The target is pleckstrin homology domain-containing family M member 1-like isoform X1 from Dysidea avara, possibly a single domain of it.

Target sequence: MSSKKSEKERKDKIFKELSAVINNDQSARYFCDVLEAVFLHGLKNPKSLWPCLALLIPENIKLVLSALRNSQSDIWKCRAWLRLALVKGRLLEFFETLQKHTTTLQTHYSIEAFLRDPELCEVVLQLLKGVAGF

Starting binder sequence: SNIPKGTKEALEELRKVAEKNFSKEIAKIIYNAFVLVARYENSEKTKKFIKSLIEFIRKNSGKKSSEELAKESIQKAKKEFGPIFVAAILFAA

Predicted complex (target, then binder):
């Protein structure tokens, strides 16, 4: 007994929900922008951002992201991953795992980088734990 | 479910073809993305595209690597359905 109006309403709702992931509503966009700045700070070579993060991203997700954006600029893939990780509640796990990969961080980030500062990274971990608790 | 029988049949055929030609994980992602597209887009357009995609996969099976074929299938769907497909496949991932 579904009507065309009810089907249109479901389509609109799904589209709006998915658009919040892609188009960045105000609060999610701000949080993702701050995280992007953290990952970019002190990066020795901007082109190494995706190779650095990709080591920790599931292979099926990497294939989908690469298929959607087949370009030399990997910043879009990194942004998409961060938003996806936030929506799926996997951002804390990802950040914790990256922090354990000390050699990777030393390879790609200067000594003064945000991601190599243990005090600042502890603040980020606590913020991510607070978000996961909601 | 609101998906017409003919479109459901095309979706099931796509699932089988994808499982034969792609990794289990990628096949599941592609299938679930098209289930989302089929629920909310023009059903006849979606069915016709799914059938053309199945033929594309079958024609190129063995001629291209599994990864190449999966990427091309995703790119074709993005071209056909635009932002709706991008949202659907990211959600399915």
């Amino acid at each position: 007994m579904s009507s065309k109006k009810s089907e249109k309403e479901r389509k609109d709702k799904i589209f709006k929900e998915l658009s919040a992931v892609i188009n960045n509503d105000q609060s999610a966009r701000y949080f993702c922008d701050v995280l992007e700045a953290v990952f970019l700070h002190g990066l020795k070579n901007p082109k190494s951002l995706w190779p650095c993060l990709a080591l920790l991203i599931p292979e099926n997700i990497k294939l989908v992201l690469s298929a959607l954006r087949n370009s030399q600029s990997d910043i879009w893939k990194c942004r998409a991953w961060l938003r996806l990780a936030l929506v799926k509640g996997r951002l804390l796990e990802f950040f914790e795992t990256l922090q354990k990969h000390t050699t990777t961080l030393q390879t790609h980030y200067s000594i003064e980088a945000f991601l190599r500062d243990p005090e600042l990274c502890e603040v980020v971990l606590q913020l991510l734990k607070g978000v996961a608790g909601f | 479910s609101n998906i017409p029988k003919g479109t459901k049949e095309a979706l099931e055929e796509l699932r089988k073809v994808a499982e034969k030609n792609f990794s289990k994980e990628i096949a599941k992602i592609i299938y679930n993305a098209f289930v989302l597209v089929a629920r909310y887009e023009n059903s006849e357009k979606t069915k016709k595209f799914i059938k053309s995609l199945i033929e594309f996969i079958r024609k190129n099976s063995g001629k291209k690597s599994s990864e190449e074929l999966a990427k091309e299938s995703i790119q074709k769907a993005k071209k056909e359905f635009g932002p709706i497909f991008v949202a659907a496949i990211l959600f399915a991932a």

All structures and all changes in binding described here are computed predictions, and none has been checked by experiment.

## Variant 1: I74T

The binder mutation I74T underperforms the starting design in silico. I74, in helix 4, lies against the target's V64, A67 and L68, and with threonine the binder has no reliably predicted pose. A smaller side chain bearing a hydroxyl probably suits this nonpolar patch poorly.

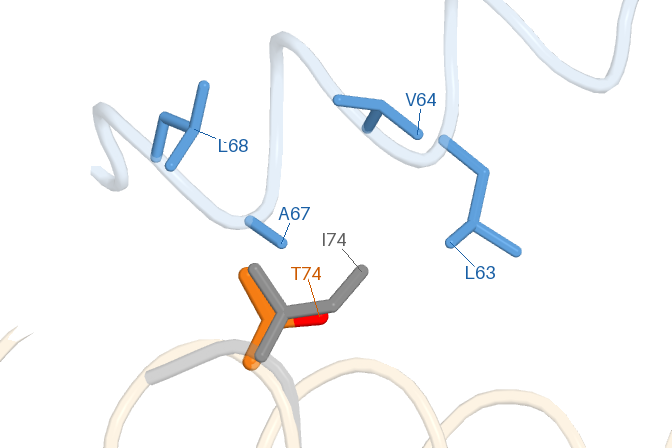
I74T is shown with the variant laid onto the earlier pose, the old side chain in gray, the new one in orange and target residues L63, V64, A67 and L68 in blue. Only one of the repeated predictions is pictured each time, with dashes for its possible hydrogen bonds; a bond that most other predictions lack is treated as absent in the text.

## Variant 2: Q75N+A93K

Q75N+A93K also underperforms the start in silico. Q75, in helix 4, only grazes the target's A67 and N70, while the terminal A93 hydrogen-bonds through its backbone to the target's K88. The variant cannot be placed with confidence. A new lysine near K88 could be repelled, but the two mutations are not tested separately.

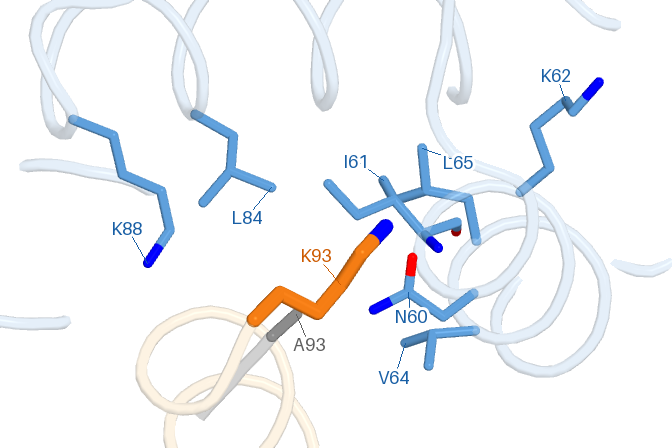
A93K is shown near target residues including V64, L65, L84 and K88, with the variant laid onto the earlier pose.

## Variant 3: I26L+K78R+L90E

Combining I26L+K78R+L90E gives a binder that underperforms the start in silico. Originally, I26 in helix 2 contacts the target's N60 and L63, K78 in helix 4 hydrogen-bonds to the backbone of target L68, and L90 in helix 5 rests against that same leucine. No dependable pose remains. Putting a charge at the nonpolar contact made by L90 is a plausible cause, though any of the three mutations may contribute.

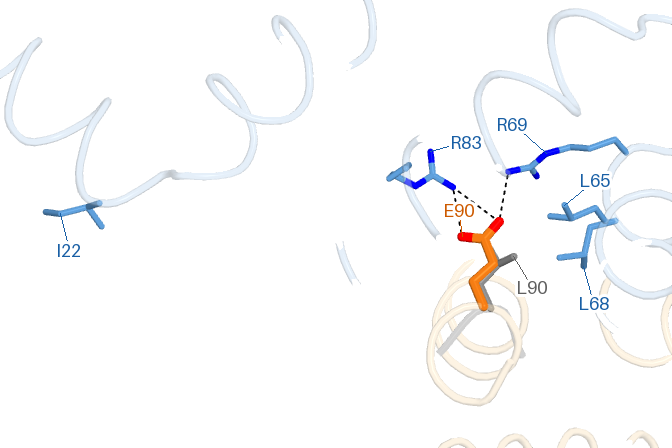
L90E is shown with target residues I22, L65, L68, R69 and R83.

## Variant 4: I74V

In silico, I74V underperforms the starting design. Valine keeps the nonpolar, branched character of isoleucine but is one carbon shorter, and the binder's placement again becomes uncertain. Together with the threonine result, this suggests that covering the target's V64, A67 and L68 takes reach as well as hydrophobicity.

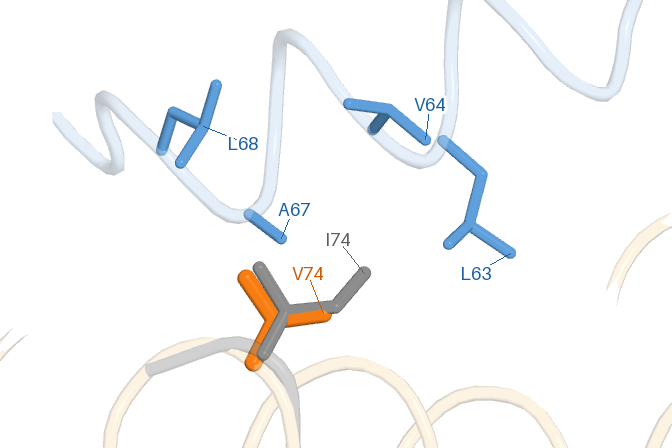
I74V is shown beside target L63, V64, A67 and L68, with the variant laid onto the earlier pose.

## Variant 5: K78E

K78E outperforms the start in silico and becomes the best design so far. The lysine makes a hydrogen bond to the backbone of target L68. Glutamate instead lies against the target's loop residues L68 and R69, hydrogen-bonds to the R69 backbone and forms a salt bridge with its side chain. Replacing a positive charge with a negative one beside an arginine likely contributes to the gain.

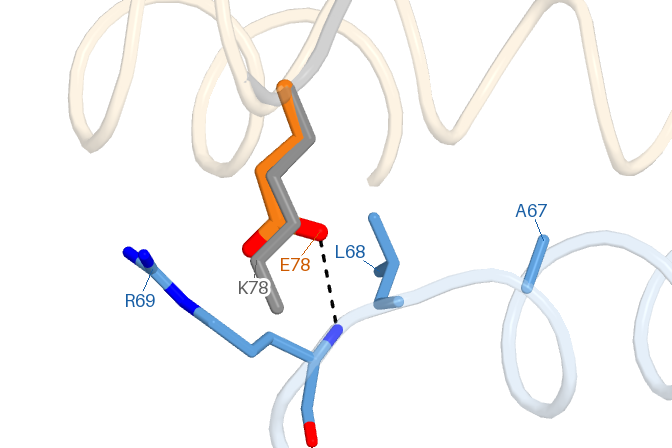
K78E is shown beside target A67, L68 and R69, with the old binder laid onto the new pose.

## Variant 6: E78L

E78L underperforms the best design so far in silico. Leucine could in principle touch the target's L68, but its side chain can make neither the hydrogen bond nor the salt bridge with target R69. The pose is no longer well defined, which suggests that nonpolar contact alone is insufficient here.

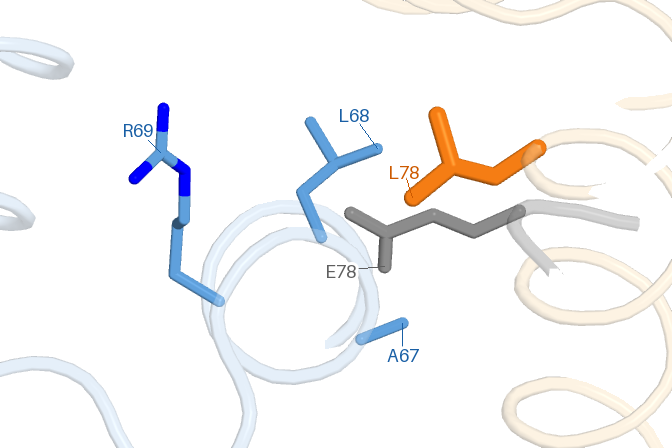
E78L is shown with target A67, L68 and R69.

## Variant 7: F91Y

F91Y performs on a par with the best design so far in silico and is not retained. F91, in helix 5, makes only glancing contact with the target's I22 and K88. The tyrosine hydrogen-bonds to K88 through its backbone, so the added hydroxyl has no evident role.

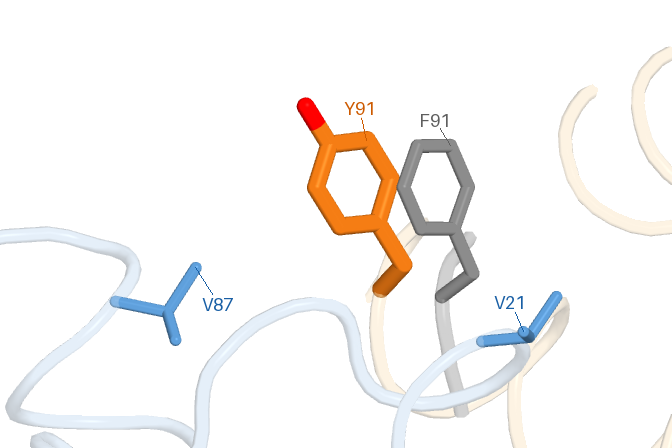
F91Y is shown with target V21 and V87.

## Variant 8: K28S

With K28S, in silico performance is essentially unchanged, and the binder keeps K28. Neither lysine nor serine at this helix 2 position contacts the target consistently, which fits the neutral result.

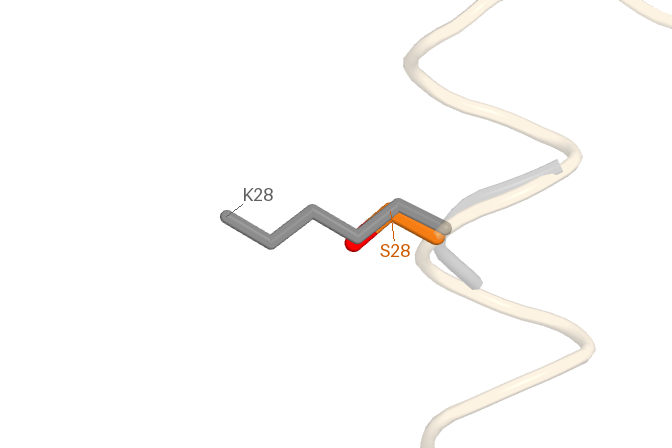
K28S is shown with no target residue close enough to be drawn.

## Variant 9: E41A+I74A

E41A+I74A underperforms the best design so far in silico by a wide margin. E41 sits in a binder loop without lasting target contact, whereas I74 covers the target's V64 and A67. The variant has no trustworthy pose. Cutting I74 back to a methyl group is the likelier cause, given the threonine and valine results, although E41A cannot be excluded.

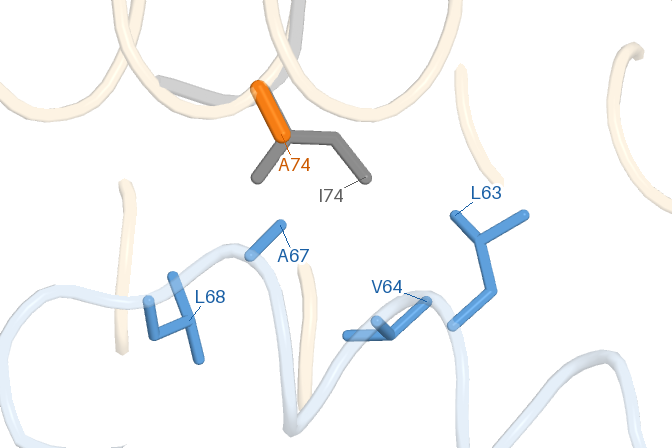
I74A is shown beside target L63, V64, A67 and L68, with the variant laid onto the earlier pose.

## Variant 10: I26M

I26M matches the best design so far in silico and is set aside. The longer, flexible methionine preserves isoleucine's contacts with the target's N60 and L63 and also reaches V64. Meanwhile, the binder's E67 loses contact with L63, so the changes may offset each other.

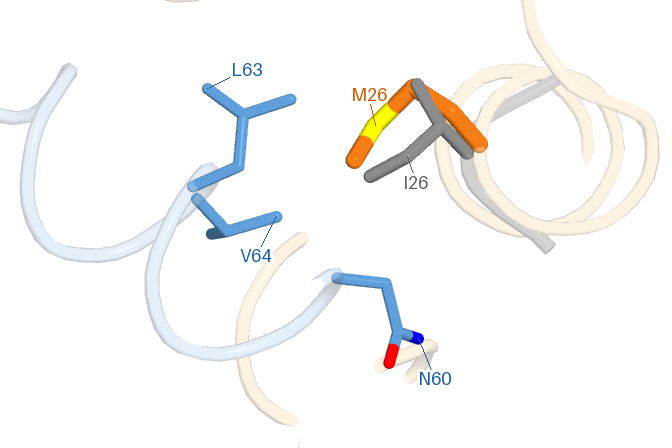
I26M is shown with target N60, L63 and V64.

## Variant 11: P83I

The mutation P83I underperforms the best design so far in silico. P83, in helix 5, has no regular partner on the target, while isoleucine meets the target's I22. The binder's L36 and A87 also gain contact with target F15, and its R39 forms a salt bridge with target D12. These added contacts do not explain the decline.

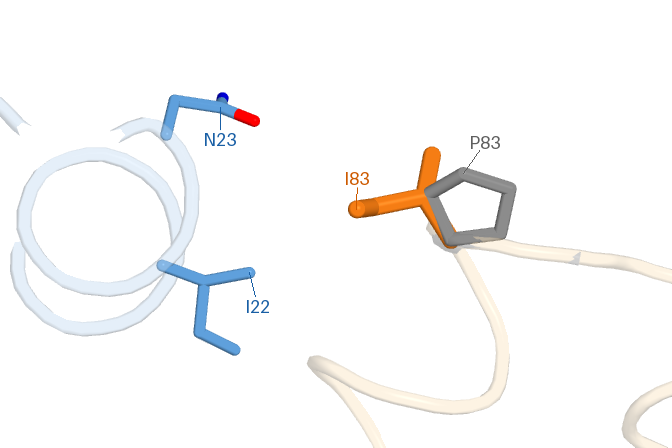
P83I is shown beside target I22 and N23, with the old binder laid onto the new pose.

## Variant 12: F91A

F91A outperforms the best design so far in silico and is carried forward with K78E. In place of a ring that only brushes the target's I22 and K88, alanine offers a backbone hydrogen bond to K88. Tyrosine makes that bond without benefit, so the gain more plausibly comes from removing bulk, perhaps letting helix 5 settle against the target.

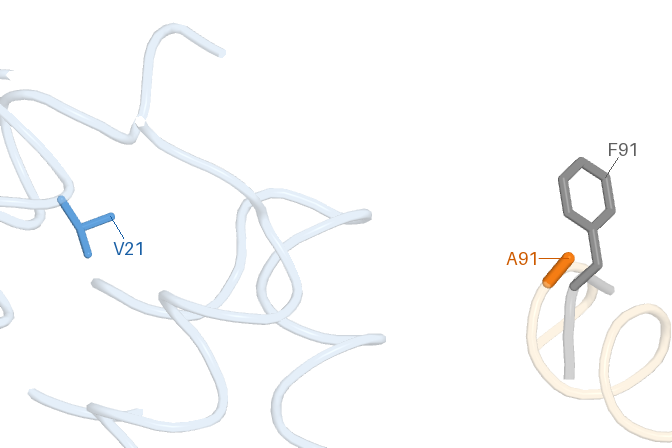
F91A is shown with target V21.

## Variant 13: L90I

L90I strongly underperforms the best design so far in silico. At this stage L90 lightly touches the target's L65, L68 and L84. Isoleucine sits against L68, and the binder's K71 loses a hydrogen bond to target S66. Branching closer to the backbone may disturb the fit of helix 5, but the contacts alone hardly account for so large a drop.

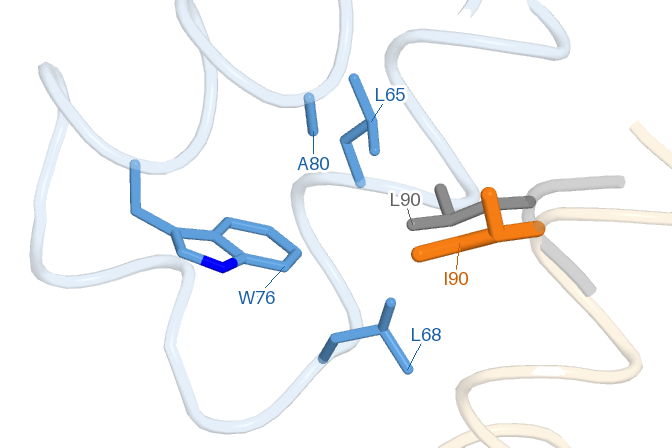
L90I is shown with target L65, L68, W76 and A80.

## Variant 14: Y40R

In silico, Y40R outperforms the best design so far and joins the retained mutations. Neither tyrosine nor arginine at this helix 2 position holds a persistent contact with the target, so the modelled interface does not explain the improvement.

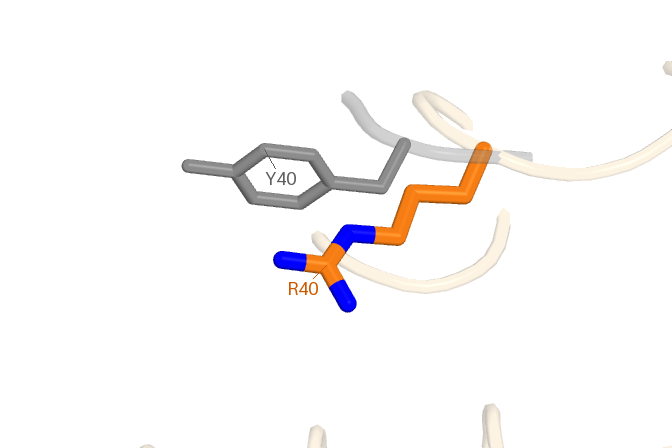
Y40R is shown with no target residue near enough to be drawn.

## Variant 15: I26M+A87I

I26M+A87I outperforms the best design so far in silico, and both mutations are kept. In helix 5, A87 has no stable target contact, but isoleucine reaches F15, L18, S19 and I22, a mostly nonpolar face of a target helix. Around it, the binder's A88 meets F15, its L36 meets target D12, and the previously introduced R40 forms a salt bridge with D12.

M26 keeps the contact with target L63 but not N60, and the binder's I29 loses target V64. Because I26M alone is neutral in an earlier background, the new hydrophobic contacts of I87 are the more likely source of the gain.

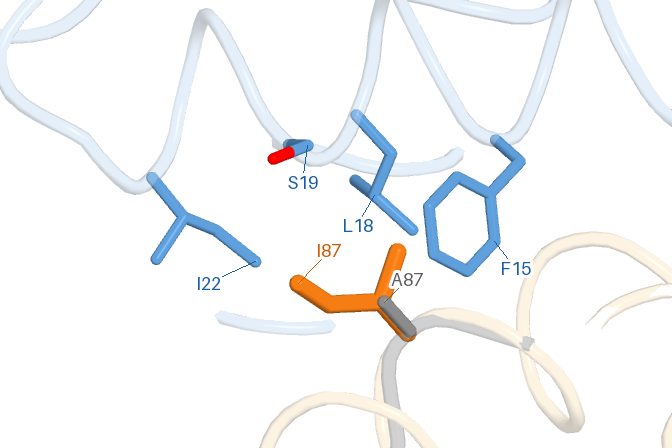
A87I is shown beside target F15, L18, S19 and I22, with the old binder laid onto the new pose.

## Variant 16: E78D

Shortening the acidic side chain with E78D underperforms the best design so far in silico. In the current design, E78 touches the target's L68 and R69 and hydrogen-bonds to the R69 backbone, without its earlier salt bridge. Aspartate keeps these contacts and adds a salt bridge and a further hydrogen bond with R69, while the binder's I74 regains L68. The contacts do not explain the loss, though aspartate's lower helix propensity could matter.

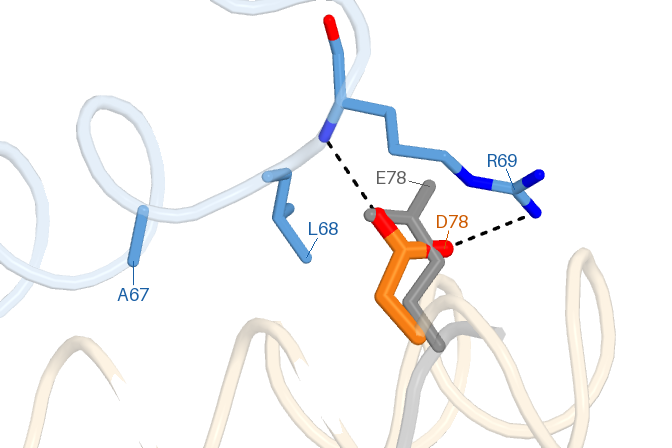
E78D is shown with target A67, L68 and R69.

## Variant 17: I89V

I89V is comparable to the best design so far in silico, and I89 stays. Both side chains at this helix 5 position contact the target's V64 and L68. Unlike position 74, this site appears to tolerate the loss of one carbon.

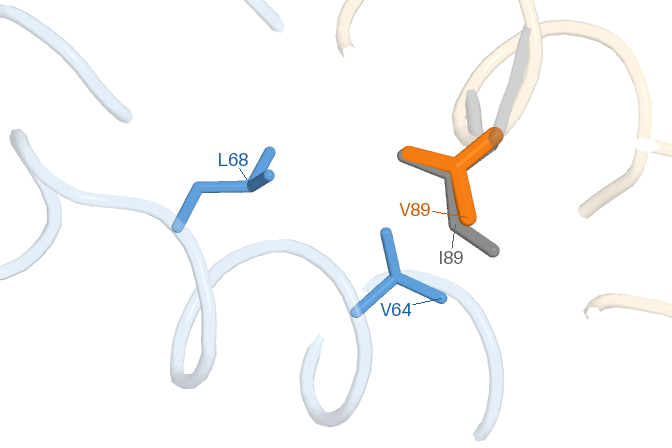
I89V is shown with target V64 and L68.

## Variant 18: E55K+A77G+P83Q

E55K+A77G+P83Q outperforms the best design so far in silico, and all three mutations are adopted. Position 55 in helix 3 and position 77 in helix 4 have no sustained target contact before or after. Q83 skims the target's I22 and N23, which proline does not. Elsewhere, the binder's M26 recovers target N60 and its I74 recovers target L68. A subtle adjustment of the binder's helices may be responsible, but no single mutation can be credited.

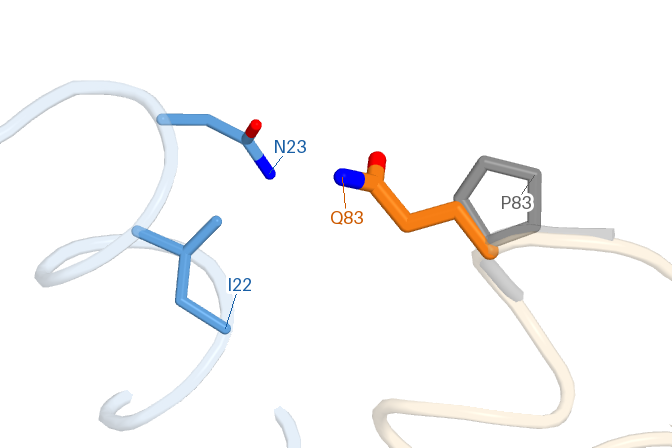
P83Q is shown with target I22 and N23.

## Variant 19: R40Y+I87P

R40Y+I87P underperforms the best design so far in silico by a large margin. R40 forms a salt bridge with the target's D12 and lies against F15, and I87 covers the target's F15, L18, S19 and I22. Neither replacement maintains contact. The binder's L90 also loses target L18 and L65, and its A92 loses a backbone hydrogen bond to target K11. Proline may distort helix 5 as well as removing a hydrophobic anchor, but its effect cannot be separated from the loss of arginine.

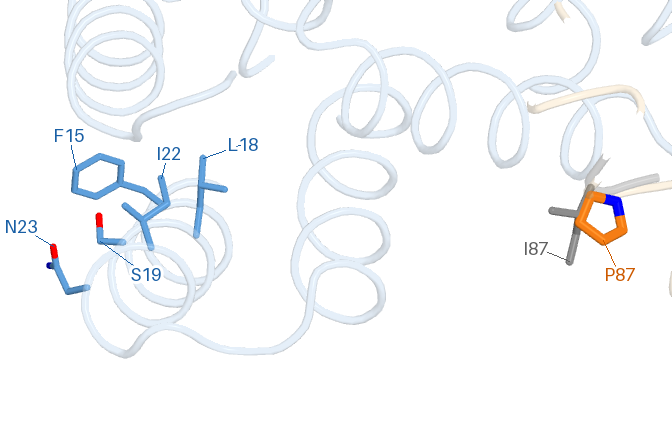
I87P is shown with target F15, L18, S19, I22 and N23.

## The final design

The best design overall is variant 18, which carries I26M+Y40R+E55K+A77G+K78E+P83Q+A87I+F91A. It far outperforms the start in silico, and its interface is predicted with confidence.

Final binder sequence: SNIPKGTKEALEELRKVAEKNFSKEMAKIIYNAFVLVARRENSEKTKKFIKSLIKFIRKNSGKKSSEELAKESIQKGEKEFGQIFVIAILAAA

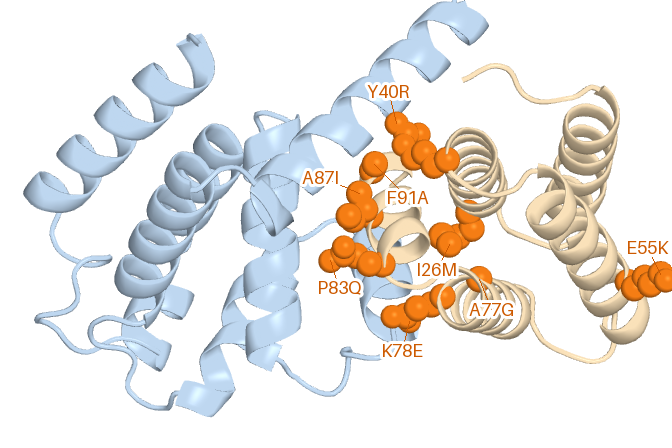
The whole final complex is shown with the target in pale blue, the binder in pale orange and the side chains that differ from the start as orange spheres.

## What the predictions favor

The predictions favor nonpolar coverage of two target surfaces. On the first, formed by L63, V64, A67 and L68, the binder does best with isoleucine at 74, while isoleucine or valine serves at 89 and isoleucine or methionine at 26. On the second, formed by F15, L18, S19 and I22, the favored design places isoleucine at 87, supported by L36, I84 and A88. Leucine at 90 spans the target's L18 and L65, and a small alanine at 91 fits against its I14 and F15.

Polar contacts border these surfaces. Glutamate is the preferred residue at binder position 78, beside the target's R69, and the binder's R39 and R40 pair with target D12. The binder's K71 hydrogen-bonds to target S66, and the backbone of its A92 and A93 bonds to target K11 and K88.

The predictions disfavor smaller side chains at 74, isoleucine at 83 or 90, aromatic bulk at 91, and lysine, leucine or aspartate at 78. Glutamate at 90, lysine at 93 and proline at 87 also warrant caution, although each is tested only alongside other mutations. Added contacts do not by themselves ensure better predicted binding, as P83I and E78D show.